Q: The target is ClpS, the bacterial adapter protein of the ATP-dependent Clp protease: MPKGKPRAKPEGDVEVVTEKGTRTEKPRLWRVILHNDDYTTMEFVIEVLTSVFNKTAAEATDLMWQVHRRGACVAGVYTHEVAETKIGRVEAMAREAEFPFLATMERDE

The starting design is a 64-residue minibinder: MEENREELMEEAETAYKRLMRLMEDGDYDDDTIDNLFRKIISLAEKIDDDLVKKFIKGFSYFKI

Computed backbone of the complex, before any changes:
Amino acid sequence: MPKGKPRAKPEGDVEVVTEKGTRTEKPRLWRVILHNDDYTTMEFVIEVLTSVFNKTAAEATDLMWQVHRRGACVAGVYTHEVAETKIGRVEAMAREAEFPFLATMERDE
Amino acid sequence: MEENREELMEEAETAYKRLMRLMEDGDYDDDTIDNLFRKIISLAEKIDDDLVKKFIKGFSYFKI
């Protein structure tokens, strides 16, 4: 796990990701990945993207089509703690709707 | 600008009806459906947010 050592602090409660050019002293960022499956509806994915990741309807539709065509999309880039919180919200929504919709996170390199 | 709004509404409803017809056939092309989704959302955003929500509800018929 050479990249599983998070240095993020709970400073980023905003969905907007930082630009490149970070110094080595800044927290590492994590991208949240949404994954395709054969059961989750397109409406549900758009609802997740708008409500959890604060996308507009147009942005959410574009990302939803990326999931459909490419198998996954990057929903956003956050500090470790914020990304974990957003994944938890997606998991709760998917559980309530009874969809197998999967969200994961990985280091944004 | 009421005439422009009415034209946008008619175009959005036409695209929505086409989408529902393609869904009913069940043998749709991904590019066609993608283009209709994008067109419907783009038109609805120019009209009002409630219409956007109405059209997105129709997307419940499609799986990712």

How does it sit?

A: All structures and binding outcomes here are computed, not measured. Binder helix 2 lies against the target helix carrying A57, A58, T61, D62 and W65, while helix 3 covers target M42, E43 and I46. The binder's tail makes backbone hydrogen bonds with target M42, T40 and H68, and ends by tucking I64 into a pocket.

Q: Binder F59 rests on target M42, E43 and I46, and binder F62 on M42. What does F59A/F62W do?

A: Predicted affinity falls sharply, and no reliable pose emerges. Alanine removes a large hydrophobic surface and tryptophan may crowd the tail; either could be responsible.

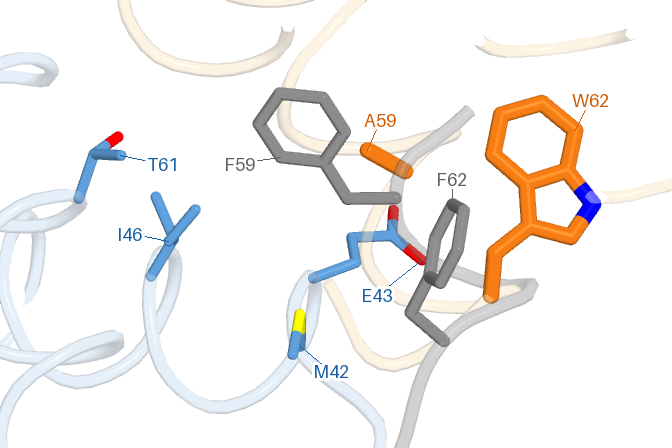
F59A/F62W overlaid on the parent pose near target M42, E43, I46 and T61, with old side chains gray, new ones orange and target residues blue. Dashes in these pictures mark polar contacts in a single prediction; the discussion ignores those that don't recur across predictions.

Q: What about R38M/S60N? Binder R38 forms a salt bridge with target D62, and S60 touches target E43.

A: The predicted effect is negative, with the binder's placement uncertain. Methionine cannot keep the salt bridge, and asparagine may be too bulky beside E43.

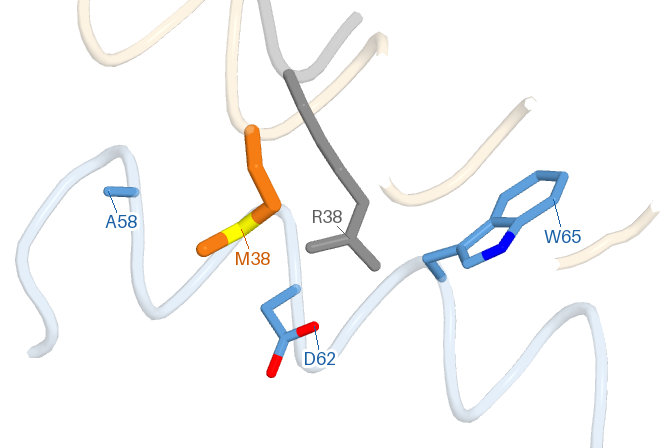
R38M near target A58, D62 and W65.

Q: Binder F62 contacts target M42, and I64 sits among target N36, D37, T40, M42, V45, M64, V67 and F101. How does F62M/I64L fare?

A: Predicted affinity decreases, and the complex cannot be modelled with confidence. Both swaps stay hydrophobic, so shape may matter: one loses a ring, the other moves a branch away from the backbone.

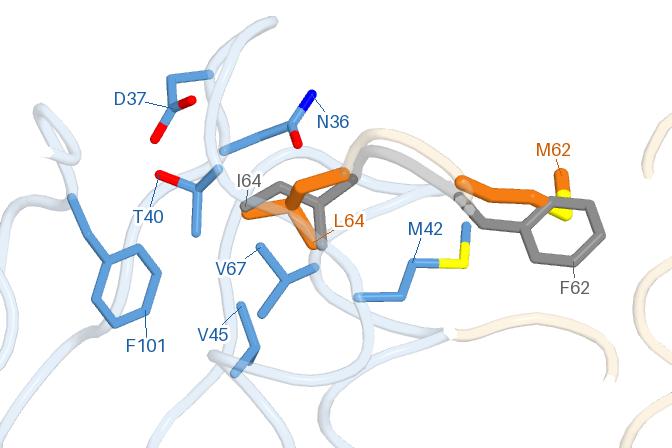
F62M/I64L near target N36, T40, M42, V45 and V67.

Q: And I64V alone, in that same pocket?

A: Predicted affinity rises, and this variant becomes the parent sequence. Valine contacts target N36, T40, V45, V67 and H68 and keeps the backbone hydrogen bonds to T40 and H68. It branches like isoleucine but is a carbon shorter, which probably suits a snug pocket.

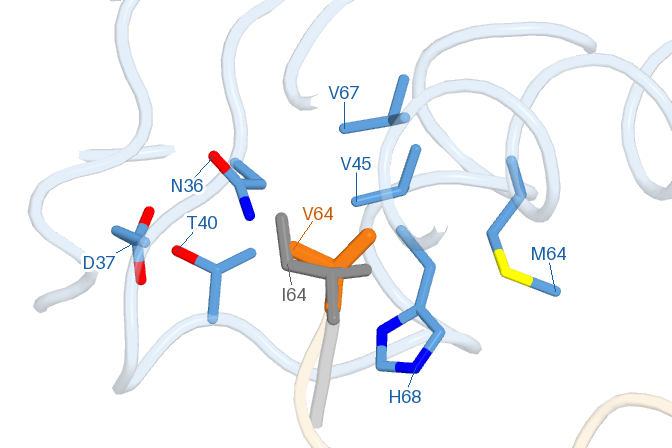
I64V among target N36, T40, V45, V67 and H68.

Q: Binder E45 grazes target A57 and A58, while I56 lies on target I46. What comes of E45Q/I56L?

A: The pair is predicted to be very damaging, leaving no dependable pose. Leucine may fit I46 less well, though the lost charge at binder 45 could also matter.

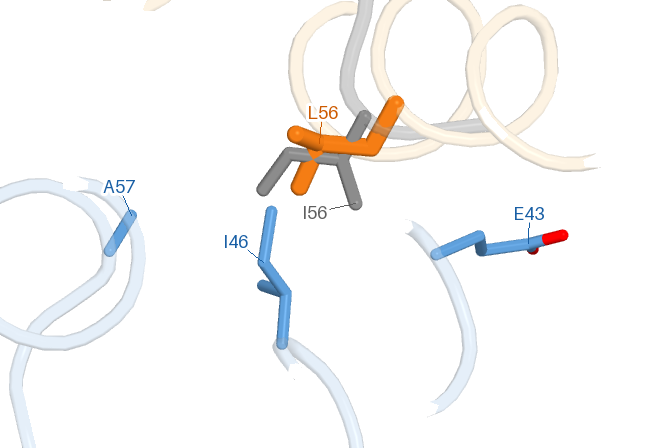
I56L near target E43, I46 and A57.

Q: What if E45K reverses that charge beside target A57 and A58?

A: Predicted affinity falls. Lysine reaches target A58, and binder V52 gains contact with A57 and A58, but binder R38 loses its salt bridge and binder I41 leaves A58. These mixed shifts give no clear cause.

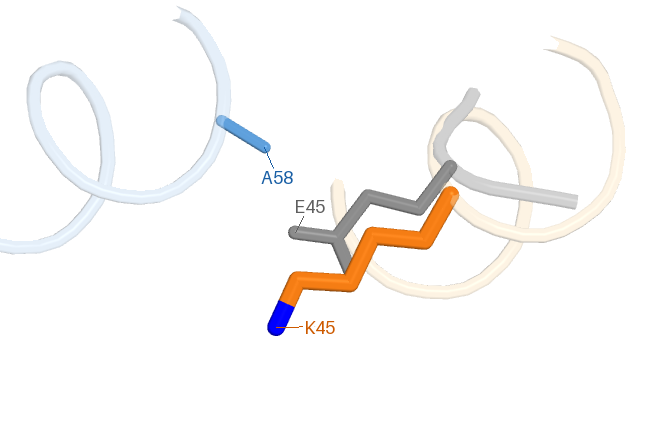
E45K beside target A58, with the old binder overlaid on the new pose.

Q: Binder V52, like E45, only brushes target A57. How does E45F/V52W do?

A: Its predicted effect is negative. Phenylalanine meets target A57, and tryptophan spreads over target I46, A57 and T61. The added contact doesn't explain the decline, though two large rings may be hard to accommodate.

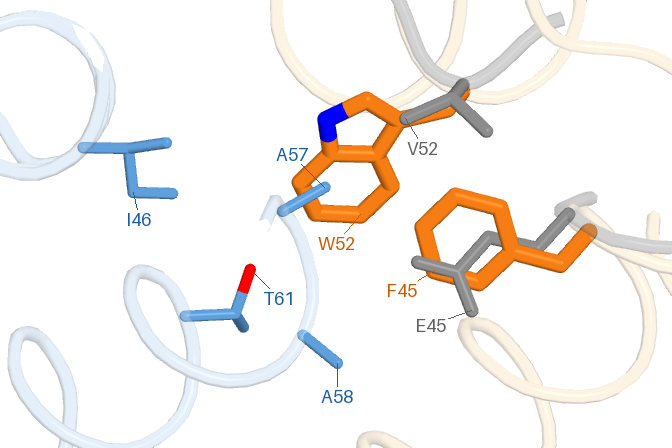
E45F/V52W near target I46, A57, A58 and T61.

Q: Binder F37 lies on target T61, M64 and W65, and F59 on target M42, E43 and I46. What happens with F37L/F59E?

A: Predicted affinity decreases steeply, with no trustworthy pose. Two rings disappear together, and glutamate brings a negative charge to a largely hydrophobic patch beside target E43, which is probably costly.

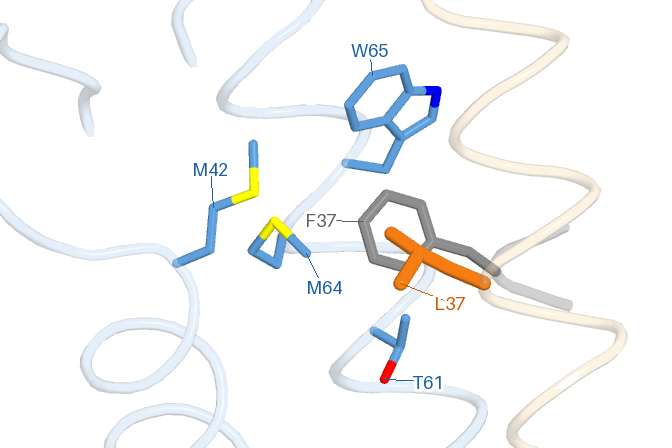
F37L overlaid on the parent pose near target M42, T61, M64 and W65.

Q: R38N/F59Y changes the binder arginine paired with target D62 and the ring on target M42, E43 and I46. The result?

A: Predicted affinity falls a long way. Asparagine makes no lasting target contact. Tyrosine keeps the old contacts and adds target T61, M64 and W65, while binder F37 loses M64. The missing salt bridge or a buried hydroxyl could be to blame.

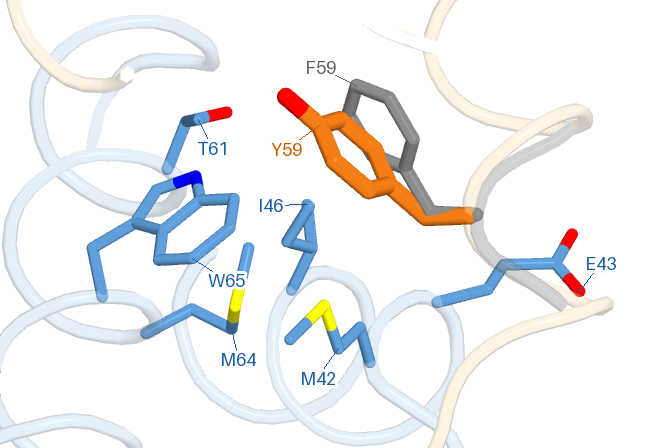
F59Y among target M42, E43, I46, T61, M64 and W65.

Q: Binder I33 leans on target W65, and S60 on target E43. What does I33Q/S60A bring?

A: It is predicted to be advantageous, and both swaps join the parent sequence. Glutamine hydrogen-bonds to target R69, alanine stays against E43, and binder L19 now meets W65. The new bond may help, as may alanine's preference for helices. Binder R38 loses its salt bridge, so that pairing appears dispensable.

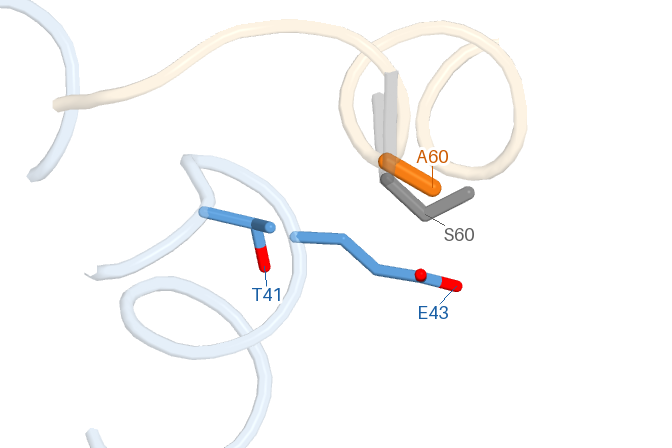
S60A near target T41 and E43.

Q: Binder F59 now touches target M42 and M64, with a backbone hydrogen bond to E43. What does F59Y do by itself?

A: Predicted affinity decreases greatly, and the pose becomes unreliable. Only a hydroxyl has been added, which suggests that this methionine-lined spot poorly accommodates the extra polarity or length.

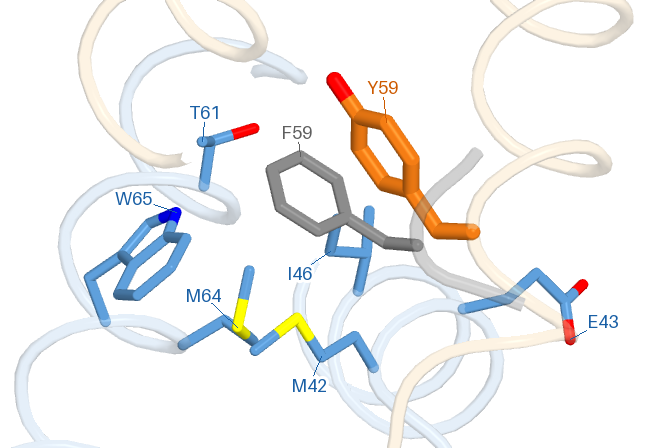
F59Y near target M42, E43, I46 and M64.

Q: Target R69 has a salt bridge with binder D30 and a hydrogen bond with binder Q33. How about D30N/Q33R?

A: The predicted effect is strongly negative. The binder sits differently, and neither new residue holds on to the target. Removing an acid while adding a positive charge near R69 plausibly turns attraction into repulsion.

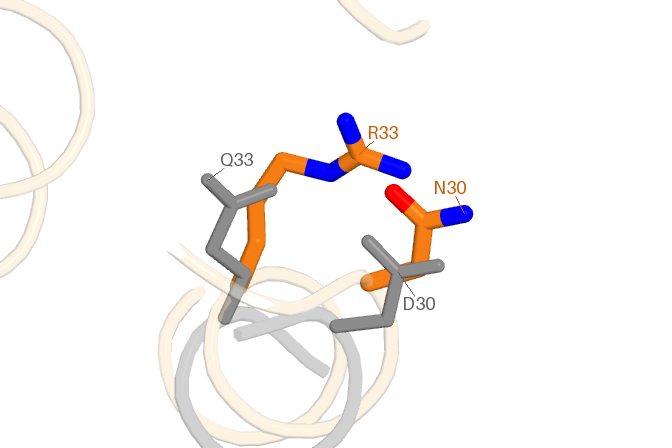
D30N/Q33R, with the old binder overlaid on the new pose and no target residue near enough to draw.

Q: Binder F37 now contacts target T61, D62 and W65, and E45 touches target A58. What follows from F37R/E45A?

A: Predicted affinity falls heavily. The pose changes, leaving both positions without stable target contact. Arginine probably cannot replace the ring's packing, even with D62 nearby, but the alanine may contribute too.

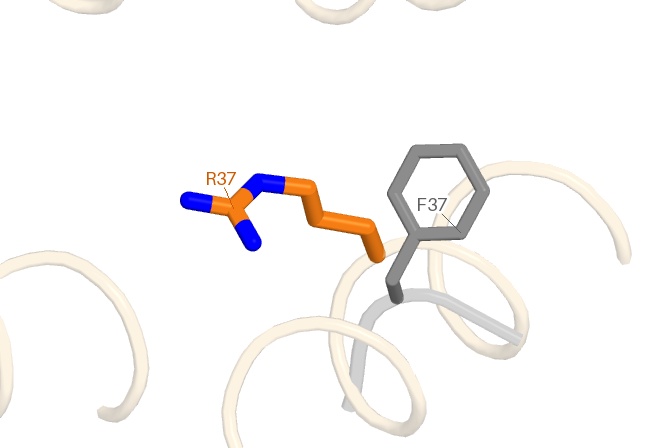
F37R, with the old binder overlaid on the new pose and no target residue near enough to draw.

Q: Binder D30 pairs with target R69, and binder I41 touches target T61. What does D30H/I41M do?

A: Predicted affinity increases, and the parent sequence takes both swaps. Histidine lies against R69 without the salt bridge, while methionine spans target A58 and T61. Its longer, flexible chain may fill that space better, though neither swap is tested alone.

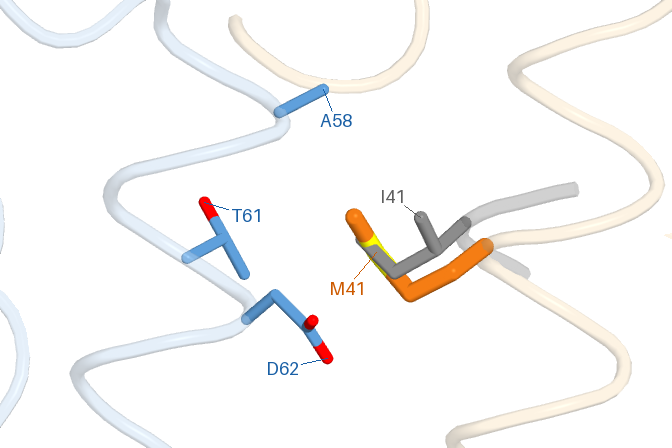
I41M near target A58, T61 and D62.

Q: Binder H30 rests on target R69, while D34 forms a salt bridge with R69 and a hydrogen bond with target W65. And H30D/D34Y?

A: This variant is predicted to be highly damaging. Aspartate 30 regains its salt bridge, and tyrosine touches W65 and hydrogen-bonds to target D62. However, binder Q33 loses its bond to R69 and binder L19 leaves W65. Disturbing the network around those two target residues may outweigh the gains.

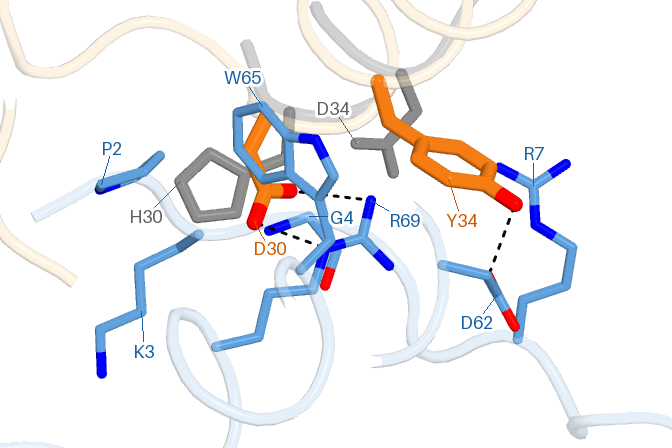
H30D/D34Y near target D62, W65 and R69, with the old binder overlaid on the new pose.

Q: Binder D50 and K54, in helix 3, have no regular contact with the target. What about D50S/K54E?

A: The pair is predicted to be tolerated, with affinity about level, and is not carried forward. Neither new residue engages the target, which probably explains the indifference.

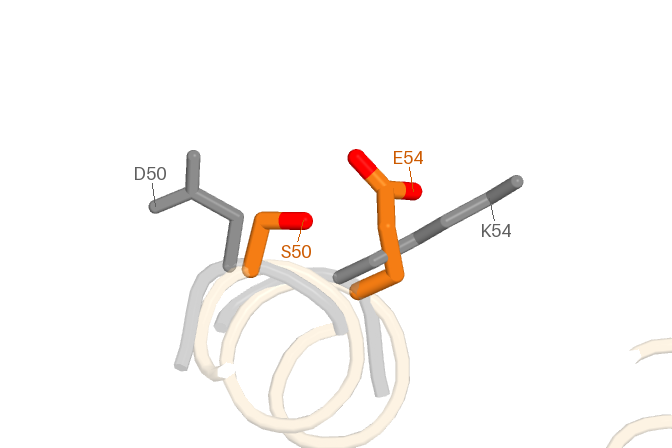
D50S/K54E, with no target residue near enough to draw.

Q: How does F37Y fare, at the binder ring on target T61, D62 and W65?

A: Predicted affinity falls markedly, and no convincing pose is found. The ring survives, so the hydroxyl presumably lacks room or a partner.

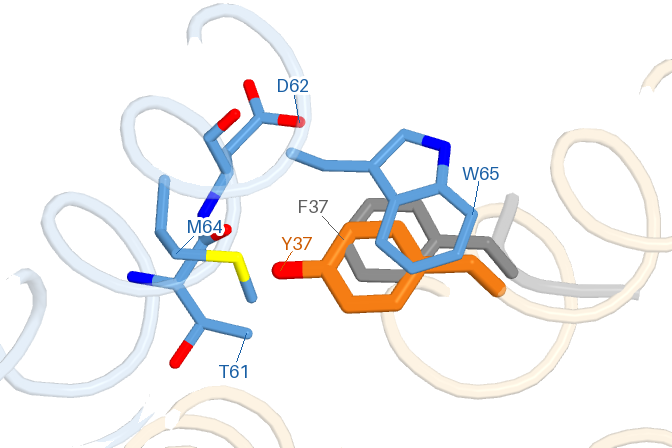
F37Y overlaid on the parent pose near target T61, D62, M64 and W65.

Q: Binder M23, in helix 1, touches target M42 and W65, and D34 bonds to target W65 and R69. What is the effect of M23F/D34M?

A: The predicted effect is very negative, and the binding mode is unclear. Methionine cannot reproduce aspartate's polar bonds, and a rigid ring at binder 23 may crowd W65.

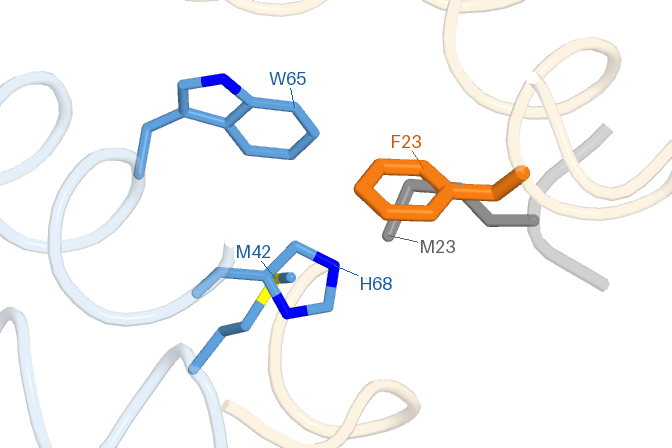
M23F near target M42, W65 and H68.

Q: What does F37H do against target T61, D62 and W65?

A: Predicted affinity decreases severely, without a credible pose. Histidine is smaller and more polar, so aromatic character alone seems insufficient here.

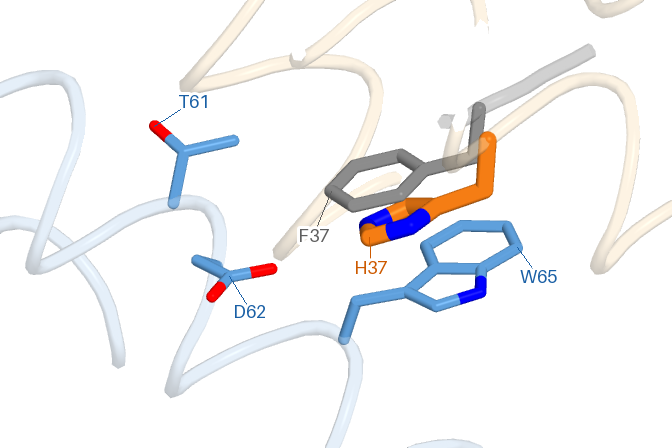
F37H overlaid on the parent pose near target T61, D62 and W65.

Q: Which design comes out best overall?

A: The one carrying D30H/I33Q/I41M/S60A/I64V, with a confidently modelled interface and far higher predicted affinity than the start: MEENREELMEEAETAYKRLMRLMEDGDYDHDTQDNLFRKIMSLAEKIDDDLVKKFIKGFAYFKV

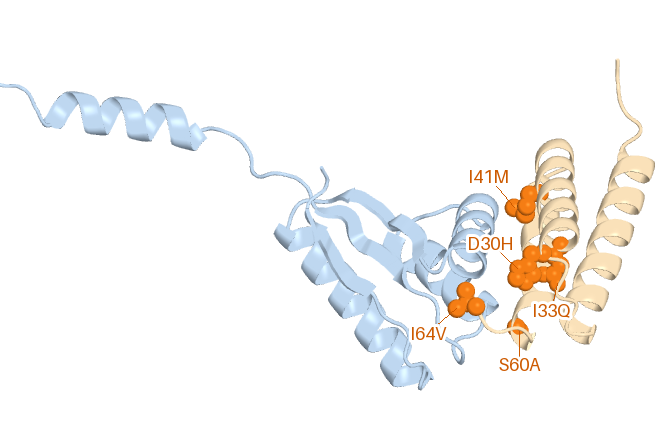
The whole final complex, with the target pale blue, the binder pale orange and side chains that differ from the start as orange spheres.

Q: What does this target want from a binder?

A: The predictions favor phenylalanine at binder 37, against target T61 and W65, and at binder 59, against target M42 and M64. They also favor a small branched side chain at the binder's end, valine over isoleucine, with the tail's backbone bonded to target T40, M42 and H68.

Around target W65 and R69, they favor polar partners, namely binder Q33 and D34, with H30 alongside. Binder M41 on target A58 and T61, and a small A60 beside target E43, complete the preferred set. The evidence for these positions comes from paired swaps, as it does for keeping binder M23, I56 and F62.

The predictions argue against tyrosine at binder 37 or 59, histidine at 37 and lysine at 45. More tentatively, they disfavor positive charge facing target R69, replacing binder D34, and placing large rings at both binder 45 and 52 beside target A57.